Researcher: The target is a DUF1902 domain-containing protein from an unclassified Nitrospira. How does the starting design, a 69-residue minibinder, sit on it?

Target sequence: MKKPASVTLNVLGVREGETWCAIALEMSLLGYGKTFEKAFEDLQETIIAQVTYAIDHHQTIDHIFIPAEPHYFELHARLKSEALKNRFLNRIQSQQTVYRVGSMRVPRIKASSRPEPQPVS

Starting design: EPKIPIPFPKNVGDPEARRLFQEFQREVRKIIRDPKKSKEEIREEVRELAREVLEKNPNKFEPRFFFRI

Predicted complex (target, then binder):
């Protein structure tokens, strides 16, 4: 049997002008880029750095998990539902040019002196 | 009927606050990743950077978002 999988974060993307902001809703951390994919990668790098630091300094999860306000989670859920509906109906919704939804898998927190294999889903 | 706001953490609700916080995050990432820095050097540099941003922007941020380290 494999060890438990990583933690999954809800990611909301917002386009402002020529740039995208990606937000991990459970952590209130941001990523930035010219595309949603680049913003997502930037966000992931920040989260990895923060999680690694928390492990190395034995920080409590309260320093890492500072969730966004509930209405952001509600927006994410609504956009995810609309995206699924549009795929089912083979349509493209204009809000996807301003908003994107995604999820990010973050490896389990581990001490820097005890590396463990990454779980595979 | 309520408008759907641009989704931001409660302490980065305006565009300038969001930009400042994102820039701070990128600087913190650079500091954390420097292999030449001890844990204590990292913490002190991050905290000093956080103080500078907060001092220049009074009452704009909830400090705990800057002192995760």
């Amino acid at each position: 049997m494999k060890k438990p999988a990583s933690v999954t974060l809800n990611v909301l993307g917002v386009r402002e002008g020529e740039t995208w902001c990606a937000i991990a809703l459970e952590m209130s951390l941001l990523g930035y880029g010219k595309t949603f994919e680049k913003a997502f990668e930037d966000l992931q790098e920040t989260i990895i750095a923060q999680v690694t630091y928390a492990i190395d300094h034995h920080q409590t999860i309260d320093h890492i998990f500072i969730p966004a306000e509930p209405h952001y989670f509600e927006l994410h859920a609504r956009l995810k539902s609309e995206a699924l509906k549009n795929r089912f109906l083979n349509r493209i919704q204009s809000q996807q040019t301003v908003y994107r939804v995604g999820s990010m898998r973050v490896p389990r927190i581990k001490a820097s002196s005890r590396p463990e294999p990454q779980p595979v889903s | 009927e309520p408008k759907i706001p641009i989704p931001f953490p409660k302490n980065v609700g305006d565009p300038e606050a969001r930009r400042l916080f994102q820039e701070f995050q990128r600087e913190v990432r650079k500091i954390i990743r420097d292999p030449k820095k001890s844990k204590e050097e990292i913490r002190e540099e991050v905290r000093e950077l956080a103080r500078e941003v907060l001092e220049k922007n009074p009452n704009k941020f909830e400090p705990r978002f800057f002192f995760r380290i």

Modeller: The structures and binding effects here are all computed, not measured. The binder's helix 2 runs across target Leu30, Tyr32, Glu45, Thr46 and Tyr53. Helix 1 meets target Glu69 and Tyr72, helix 3 reaches target Tyr53 and His57, and the C-terminal loop lies against target Ser28 and Ile66. Mutations, and any residues not marked as the target's, belong to the binder. Each variant is built on and compared with the incumbent, the best design so far.

Researcher: Take R18A+R29Y. What do those helix 2 arginines touch?

Modeller: Arg18 forms a salt bridge with target Glu16. Arg29 forms one with target Asp42, packs against target Glu45 and hydrogen-bonds to target Thr46. Predicted binding is greatly reduced, and no reliable pose emerges. Removing positive charges that face acidic residues is a likely cause, though their shares can't be separated.

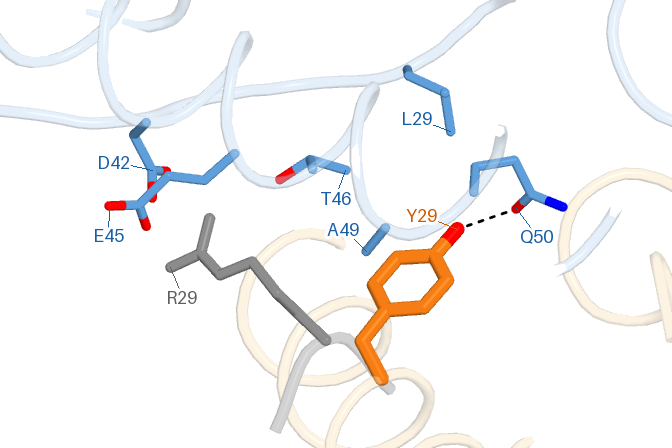
R29Y near target Asp42, Glu45 and Thr46, with the old side chain gray, the new one orange and target residues blue. Only one of the repeated predictions is pictured each time, with dashes for its possible hydrogen bonds; the discussion ignores those that don't recur across predictions.

Researcher: What about P5S+R33N?

Modeller: Pro5, in the N-terminal loop, has no lasting contact, while Arg33 in helix 2 pairs with target Glu45. Computed binding goes down sharply, leaving the placement uncertain. Neutral asparagine cannot keep the salt bridge, and losing proline may also loosen the loop.

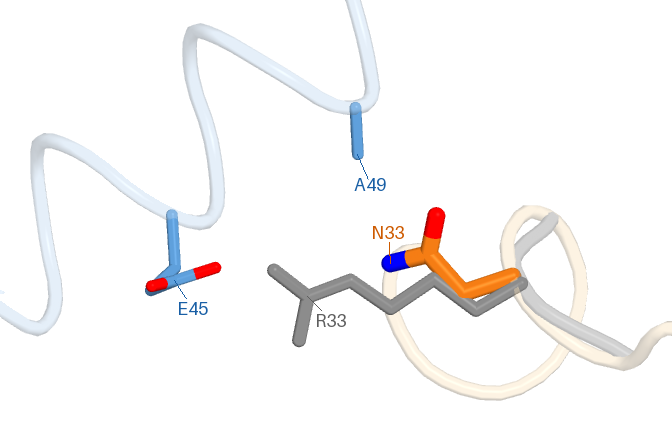
R33N overlaid on the earlier pose, beside target Glu45 and Ala49.

Researcher: And F8Y, in helix 1?

Modeller: Phe8 only grazes target Ile23. Predicted binding is essentially unchanged, so the starting design stays. Tyr8 brushes target Ala68 and Glu69, and Ile4 picks up target Tyr99. The added hydroxyl seems to find little to do.

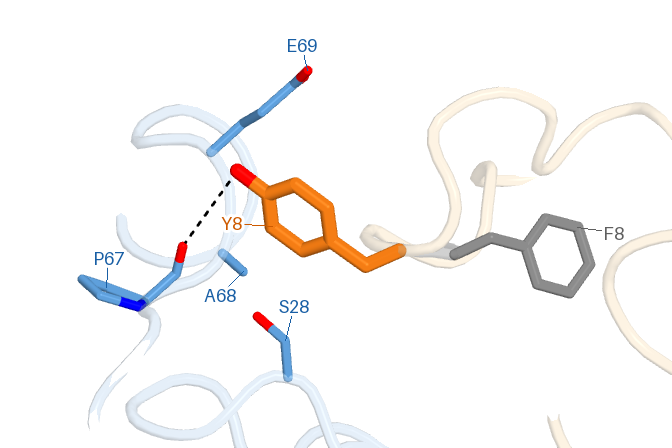
F8Y near target Ala68 and Glu69, with the old binder overlaid on the new pose.

Researcher: What happens with R68A?

Modeller: Arg68, in the C-terminal loop, hydrogen-bonds to the backbone of target Met27, Ser28 and Ile64 and lies against target Leu29 and Gln50. The variant is predicted to bind more weakly and has no dependable pose. Arginine's long side chain carries hydrogen-bond donors suited to backbone carbonyls, which a methyl group presumably cannot replace.

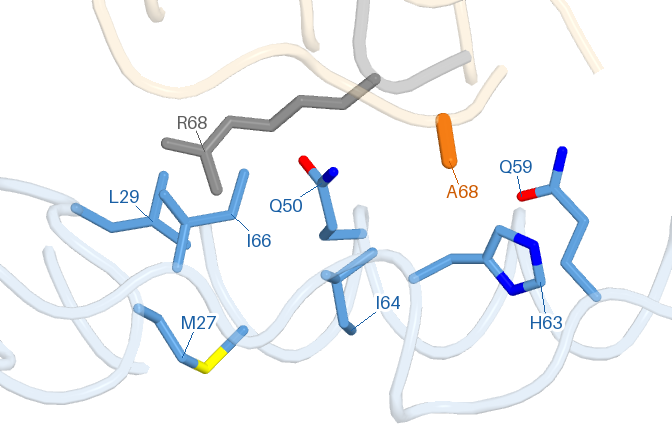
R68A among target Met27, Leu29, Gln50 and Ile64.

Researcher: How about Q25D+I32V, both in helix 2?

Modeller: Gln25 rests against target Leu29, Leu30 and Thr46 and hydrogen-bonds to that Leu30's backbone. Ile32 sits on target Ala49 and Tyr53. Computed binding falls steeply, with no trustworthy pose. Both replacements are shorter, and aspartate may put a charge against leucines, so either could be responsible.

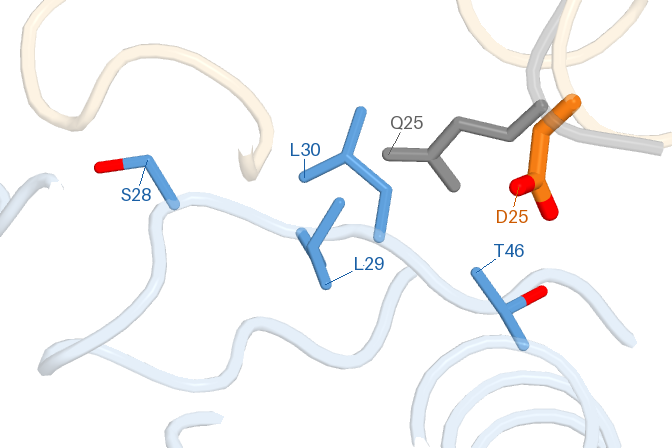
Q25D overlaid on the earlier pose, near target Leu29, Leu30 and Thr46.

Researcher: What does R43V do?

Modeller: Arg43, in helix 3, just brushes target Tyr53. Predicted binding is improved, and this variant becomes the incumbent. Val43 touches that tyrosine just as lightly, and Arg18 now packs against target Glu16. These small differences don't explain the gain.

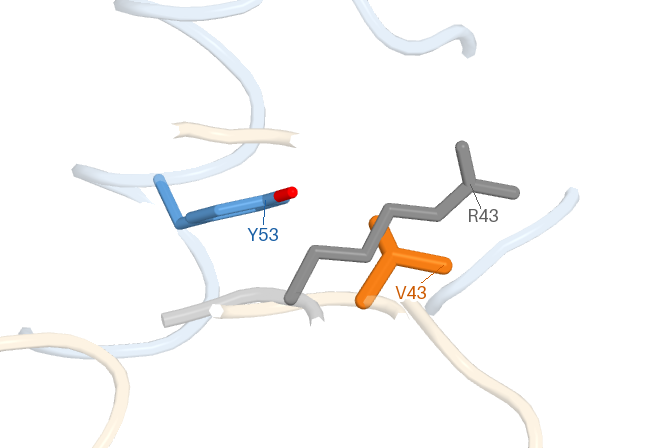
R43V beside target Tyr53.

Researcher: Then Q25S+I32W?

Modeller: Gln25 still has its leucine, threonine and backbone contacts, and Ile32 rests on target Tyr53. The pair is predicted to bind far more weakly, and its position is unresolved. Serine may be too short to reach the target backbone, or tryptophan too bulky for its site.

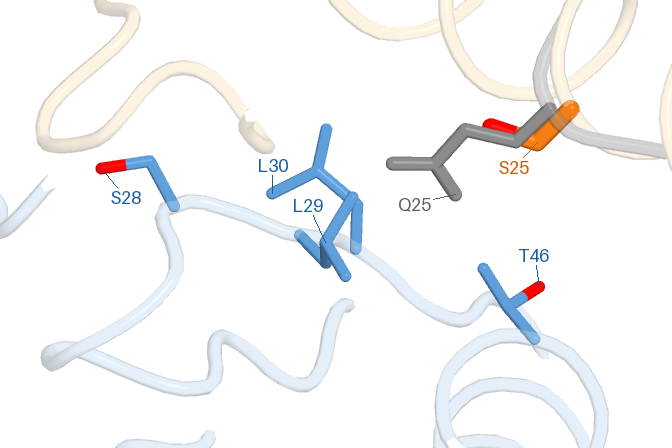
Q25S overlaid on the earlier pose, near target Leu29, Leu30 and Thr46.

Researcher: And G13A, in helix 1?

Modeller: Gly13 makes no consistent contact. Computed binding stays about level, and the incumbent is kept. Ala13 makes none either, which probably explains the result. Elsewhere, Phe8 meets target Leu30 and Arg29 pairs with target Glu45, while Arg18 stops packing against target Glu16.

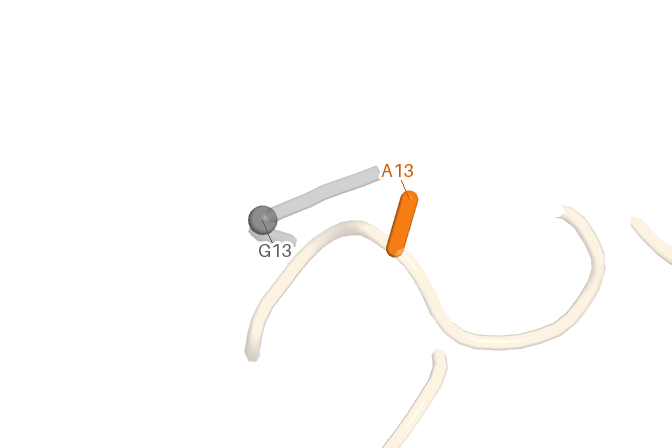
G13A, with no target residue near enough to draw.

Researcher: What about P9L+G13A?

Modeller: Pro9, also in helix 1, skims target Glu69, and Gly13 is free of the target. Computed binding goes up, so both mutations are carried forward. The pose shifts: Leu9 grazes target Val14 and Glu16, Val12 and Ala13 pack against that glutamate, Phe8 reaches target Tyr72, and Asn11 hydrogen-bonds to target Tyr32. Arg18 gives up its salt bridge. Since G13A alone made no difference, replacing proline, by itself or with the alanine's help, probably lets helix 1 settle against the target's strands.

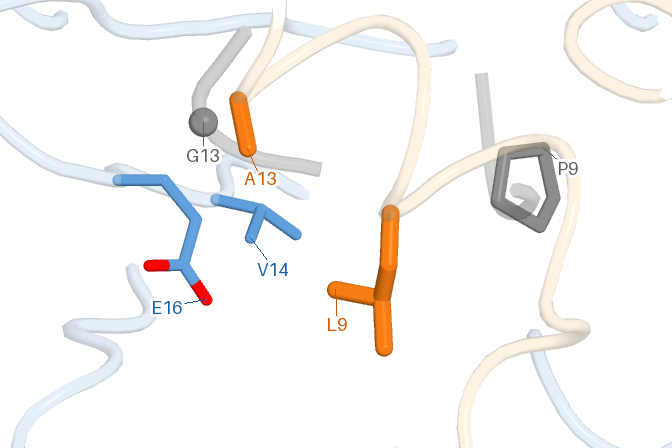
P9L+G13A near target Val14 and Glu16, with the old binder overlaid on the new pose.

Researcher: How does F8M+I69V fare?

Modeller: Phe8 now lies among target Val14, Cys21, Ile23, Leu30 and Tyr72. The terminal Ile69 rests on target Tyr53, its backbone hydrogen-bonding to target Gln59 and His63. This variant is predicted to bind more tightly and takes over as incumbent. Met8 trades target Leu30 for Ala22, Val12 adds target Thr19 and Trp20, and Phe65 adds target Ile23. Val69 keeps its contacts except target His63. Flexible methionine may fit this hydrophobic patch better than a rigid ring, but neither mutation is tested alone.

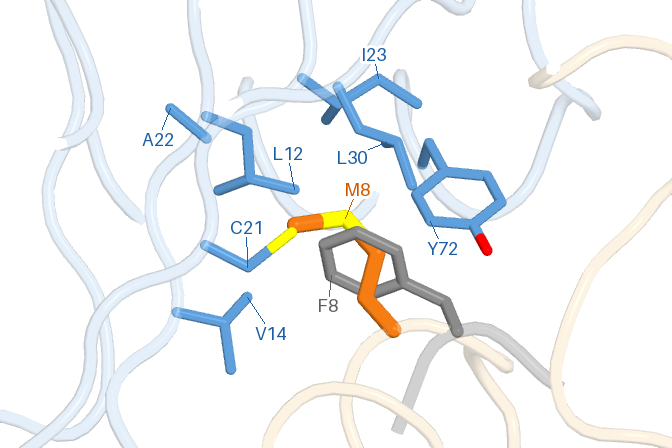
F8M among target Val14, Cys21, Ala22, Ile23 and Tyr72.

Researcher: What about R18E+R29L?

Modeller: Arg18 now lies against target Thr19 and Tyr32. Arg29 has a salt bridge to target Glu45 and a hydrogen bond to target Thr46. Predicted binding is heavily reduced, and no convincing pose remains. Leucine can form neither bond, and the new glutamate may be unwelcome on this rather acidic face.

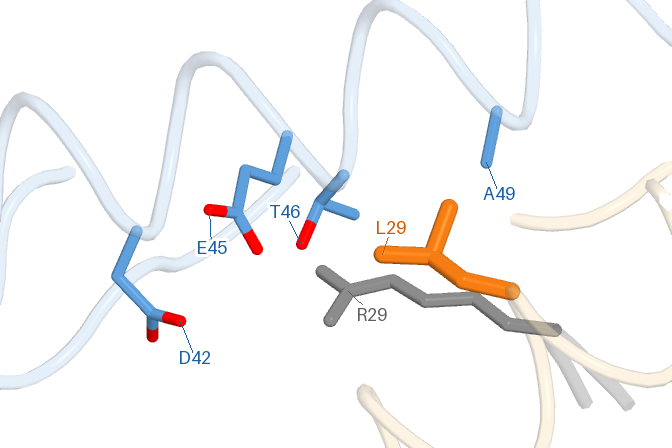
R29L near target Asp42, Glu45 and Thr46.

Researcher: And P7A+F21Y?

Modeller: Pro7, in helix 1, lightly touches target Tyr72, and Phe21, in helix 2, packs against target Leu30 and Tyr32. Computed binding goes down. Tyr21 keeps that packing and adds a hydrogen bond to the leucine's backbone, but Ala7 loses contact and the binder moves. Ile6 leaves target Tyr72, and Met8 leaves target Val14 and Cys21. The new bond apparently doesn't repay the lost packing.

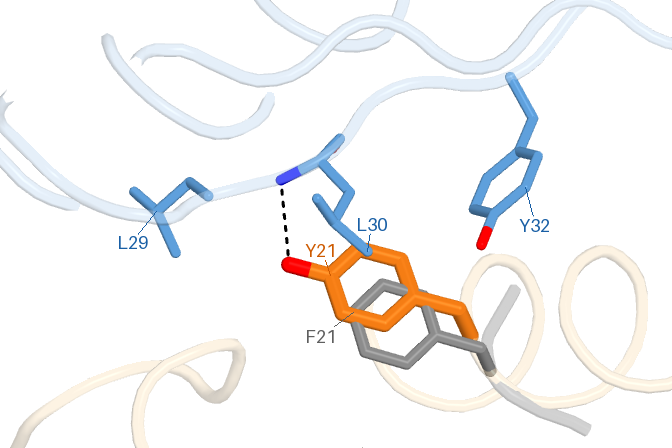
F21Y beside target Leu29, Leu30 and Tyr32.

Researcher: What does E62M+R68S do to the C-terminal loop?

Modeller: Glu62 sits close to the like-charged target Glu69. Arg68 bonds to the backbone of target Met27 and Ile64 and packs against target Gln50 and Ile66. Predicted binding drops a long way. Met62 has no stable contact, Ser68 keeps only its backbone's bond to target Gln50, and Met8 loses much of its patch. Given R68A, the missing arginine probably outweighs any relief of repulsion.

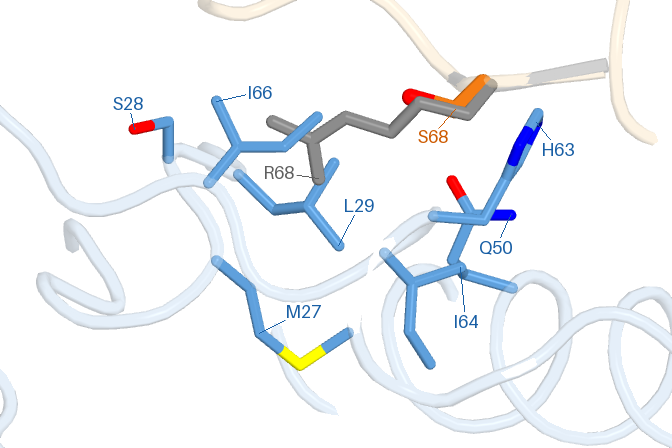
R68S among target Met27, Gln50, Ile64 and Ile66.

Researcher: And E62V+R64K, in the same loop?

Modeller: Glu62 faces that same like charge. Arg64 forms a salt bridge with target Glu69, packs against target Ser28 and hydrogen-bonds to the backbone of target Pro67. The variant is predicted to bind much more weakly. The pose changes, and neither new residue holds a contact. Lysine keeps the charge but may lack arginine's reach and hydrogen-bonding geometry. Glu62 could also matter, since both variants replacing it lose ground.

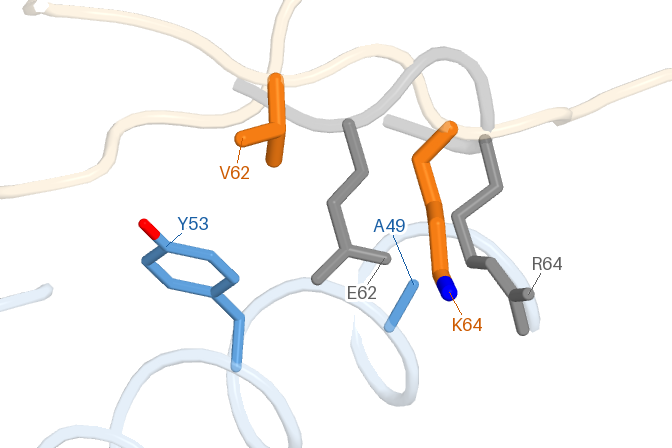
E62V+R64K with target Ala49 and Tyr53, the old binder overlaid on the new pose.

Researcher: What happens with I6K?

Modeller: Ile6, in the N-terminal loop, packs against target His71 and Tyr72. Computed binding goes down severely. Lys6 finds no steady partner, the binder shifts, and Met8 comes away from target Val14, Cys21 and Ala22. Isoleucine's compact hydrophobic contact with those rings probably helps hold helix 1 in place.

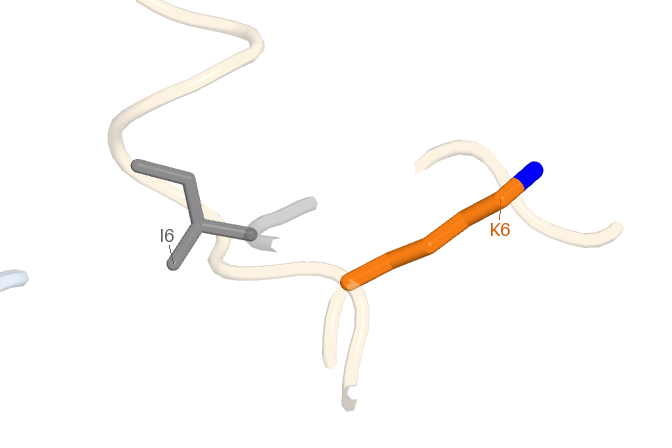
I6K with the old binder overlaid on the new pose and no target residue within drawing range.

Researcher: How about L9F+V12A, in helix 1?

Modeller: Leu9 rests on target Val14, and Val12 on target Glu16, Thr19, Trp20 and Cys21. Predicted binding is much reduced. Phe9 packs against target Cys21, Ile23, Leu30 and Tyr72, while Met8 loses target Cys21 and Ala22, and Ala12 merely grazes target Glu16. The ring seems to compete for methionine's site, and alanine is likely too small to cover valine's.

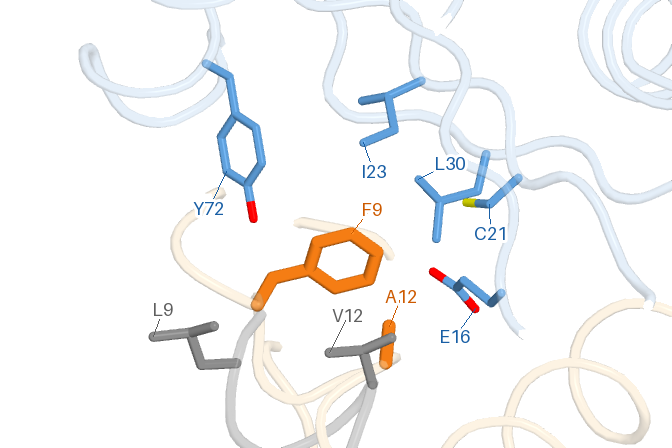
L9F+V12A near target Glu16, Cys21, Ile23, Leu30 and Tyr72, with the old binder overlaid on the new pose.

Researcher: And I6W+R29S?

Modeller: Ile6 lies on target His71 and Tyr72, and Arg29 engages target Glu45 and Thr46. Here computed binding falls markedly. In an altered pose, Trp6 lands on target Cys21 and Leu30, Met8 loses much of its packing, and Ser29 hardly reaches target Thr46. Either the bulky ring or the lost salt bridge could account for it.

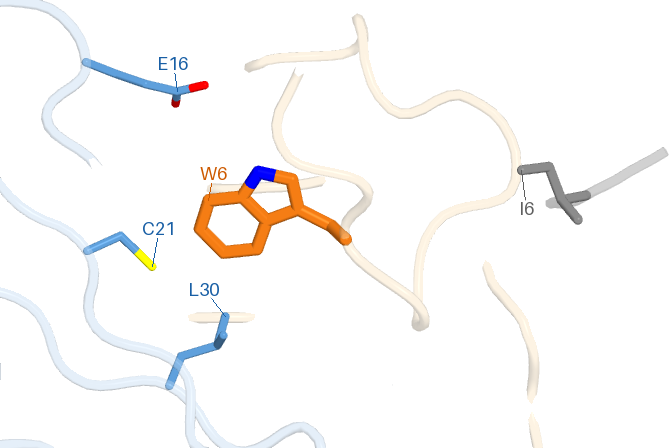
I6W near target Glu16, Cys21 and Leu30, with the old binder overlaid on the new pose.

Researcher: What about P7S+I32L?

Modeller: Pro7 brushes target Tyr72, and Ile32 packs against target Tyr53. The pair is predicted to bind far more weakly. Leu32 keeps the tyrosine and adds target Ala49, but Ser7 has no lasting contact, and Ile6 and Met8 lose packing as the pose moves. That echoes the variant containing P7A, so proline may brace this segment, although no variant isolates it.

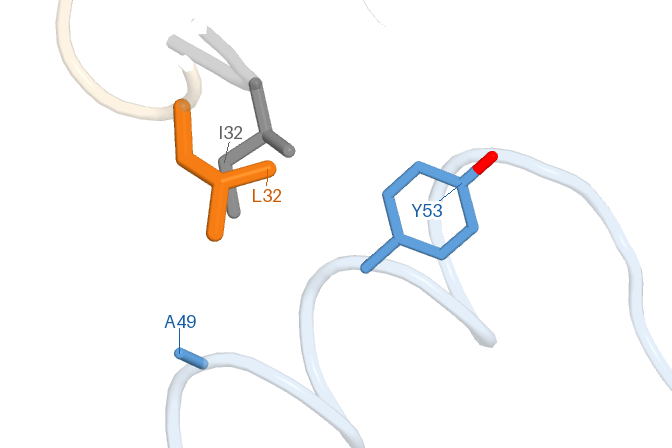
I32L beside target Ala49 and Tyr53.

Researcher: And R68T?

Modeller: Arg68 bonds to the backbone of target Met27 and Ile64 and rests against target Gln50 and Ile66. Predicted binding is greatly reduced, with no reliable placement. Like alanine and serine, threonine is probably too short to span this site, polar though it is.

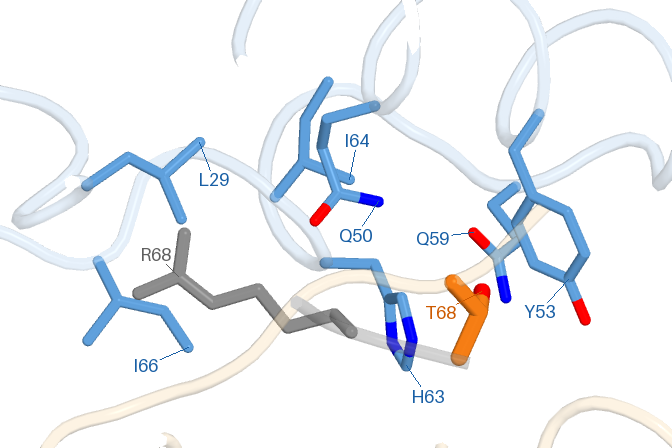
R68T overlaid on the earlier pose, near target Gln50, Ile64 and Ile66.

Researcher: Which design comes out best?

Modeller: The one carrying F8M+P9L+G13A+R43V+I69V. It is predicted to bind far more tightly than the starting design, and its interface is modelled with confidence.

Final design: EPKIPIPMLKNVADPEARRLFQEFQREVRKIIRDPKKSKEEIVEEVRELAREVLEKNPNKFEPRFFFRV

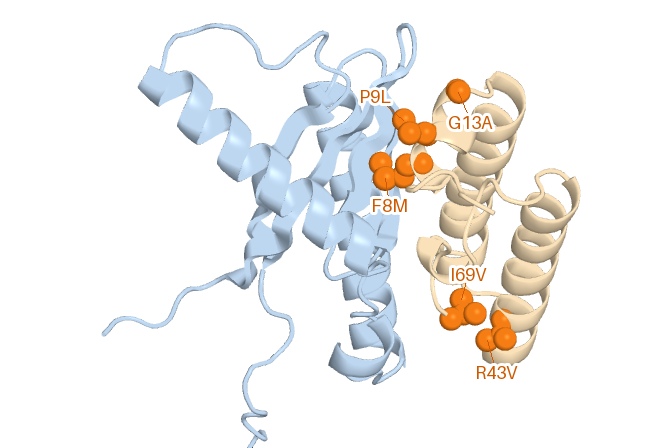
The final complex, with the target pale blue, the binder pale orange and side chains that differ from the start as orange spheres.

Researcher: So what does this target want from a binder?

Modeller: The predictions favor moderately sized hydrophobic side chains near the N-terminus: Ile6 on target His71 and Tyr72, and Met8, Leu9 and Val12 over the strands around target Val14, Cys21 and Ile23. Along helix 2, they favor Phe21 on target Leu30 and Tyr32, Gln25 and Arg29 by target Glu45 and Thr46, and Ile32 on target Tyr53. In the C-terminal loop, Phe61, Phe65 and Phe67 supply aromatic packing, while Arg64 and Arg68 bond to the target backbone.

They disfavor lysine at position 6 and short side chains at 68, the clearest lessons because they rest on single mutations. Paired mutations also argue against removing Pro7 or the other interface arginines, shortening residues 12 and 25, and placing large rings at 6, 9 or 32. A new contact seems to be worth little if it unseats helix 1.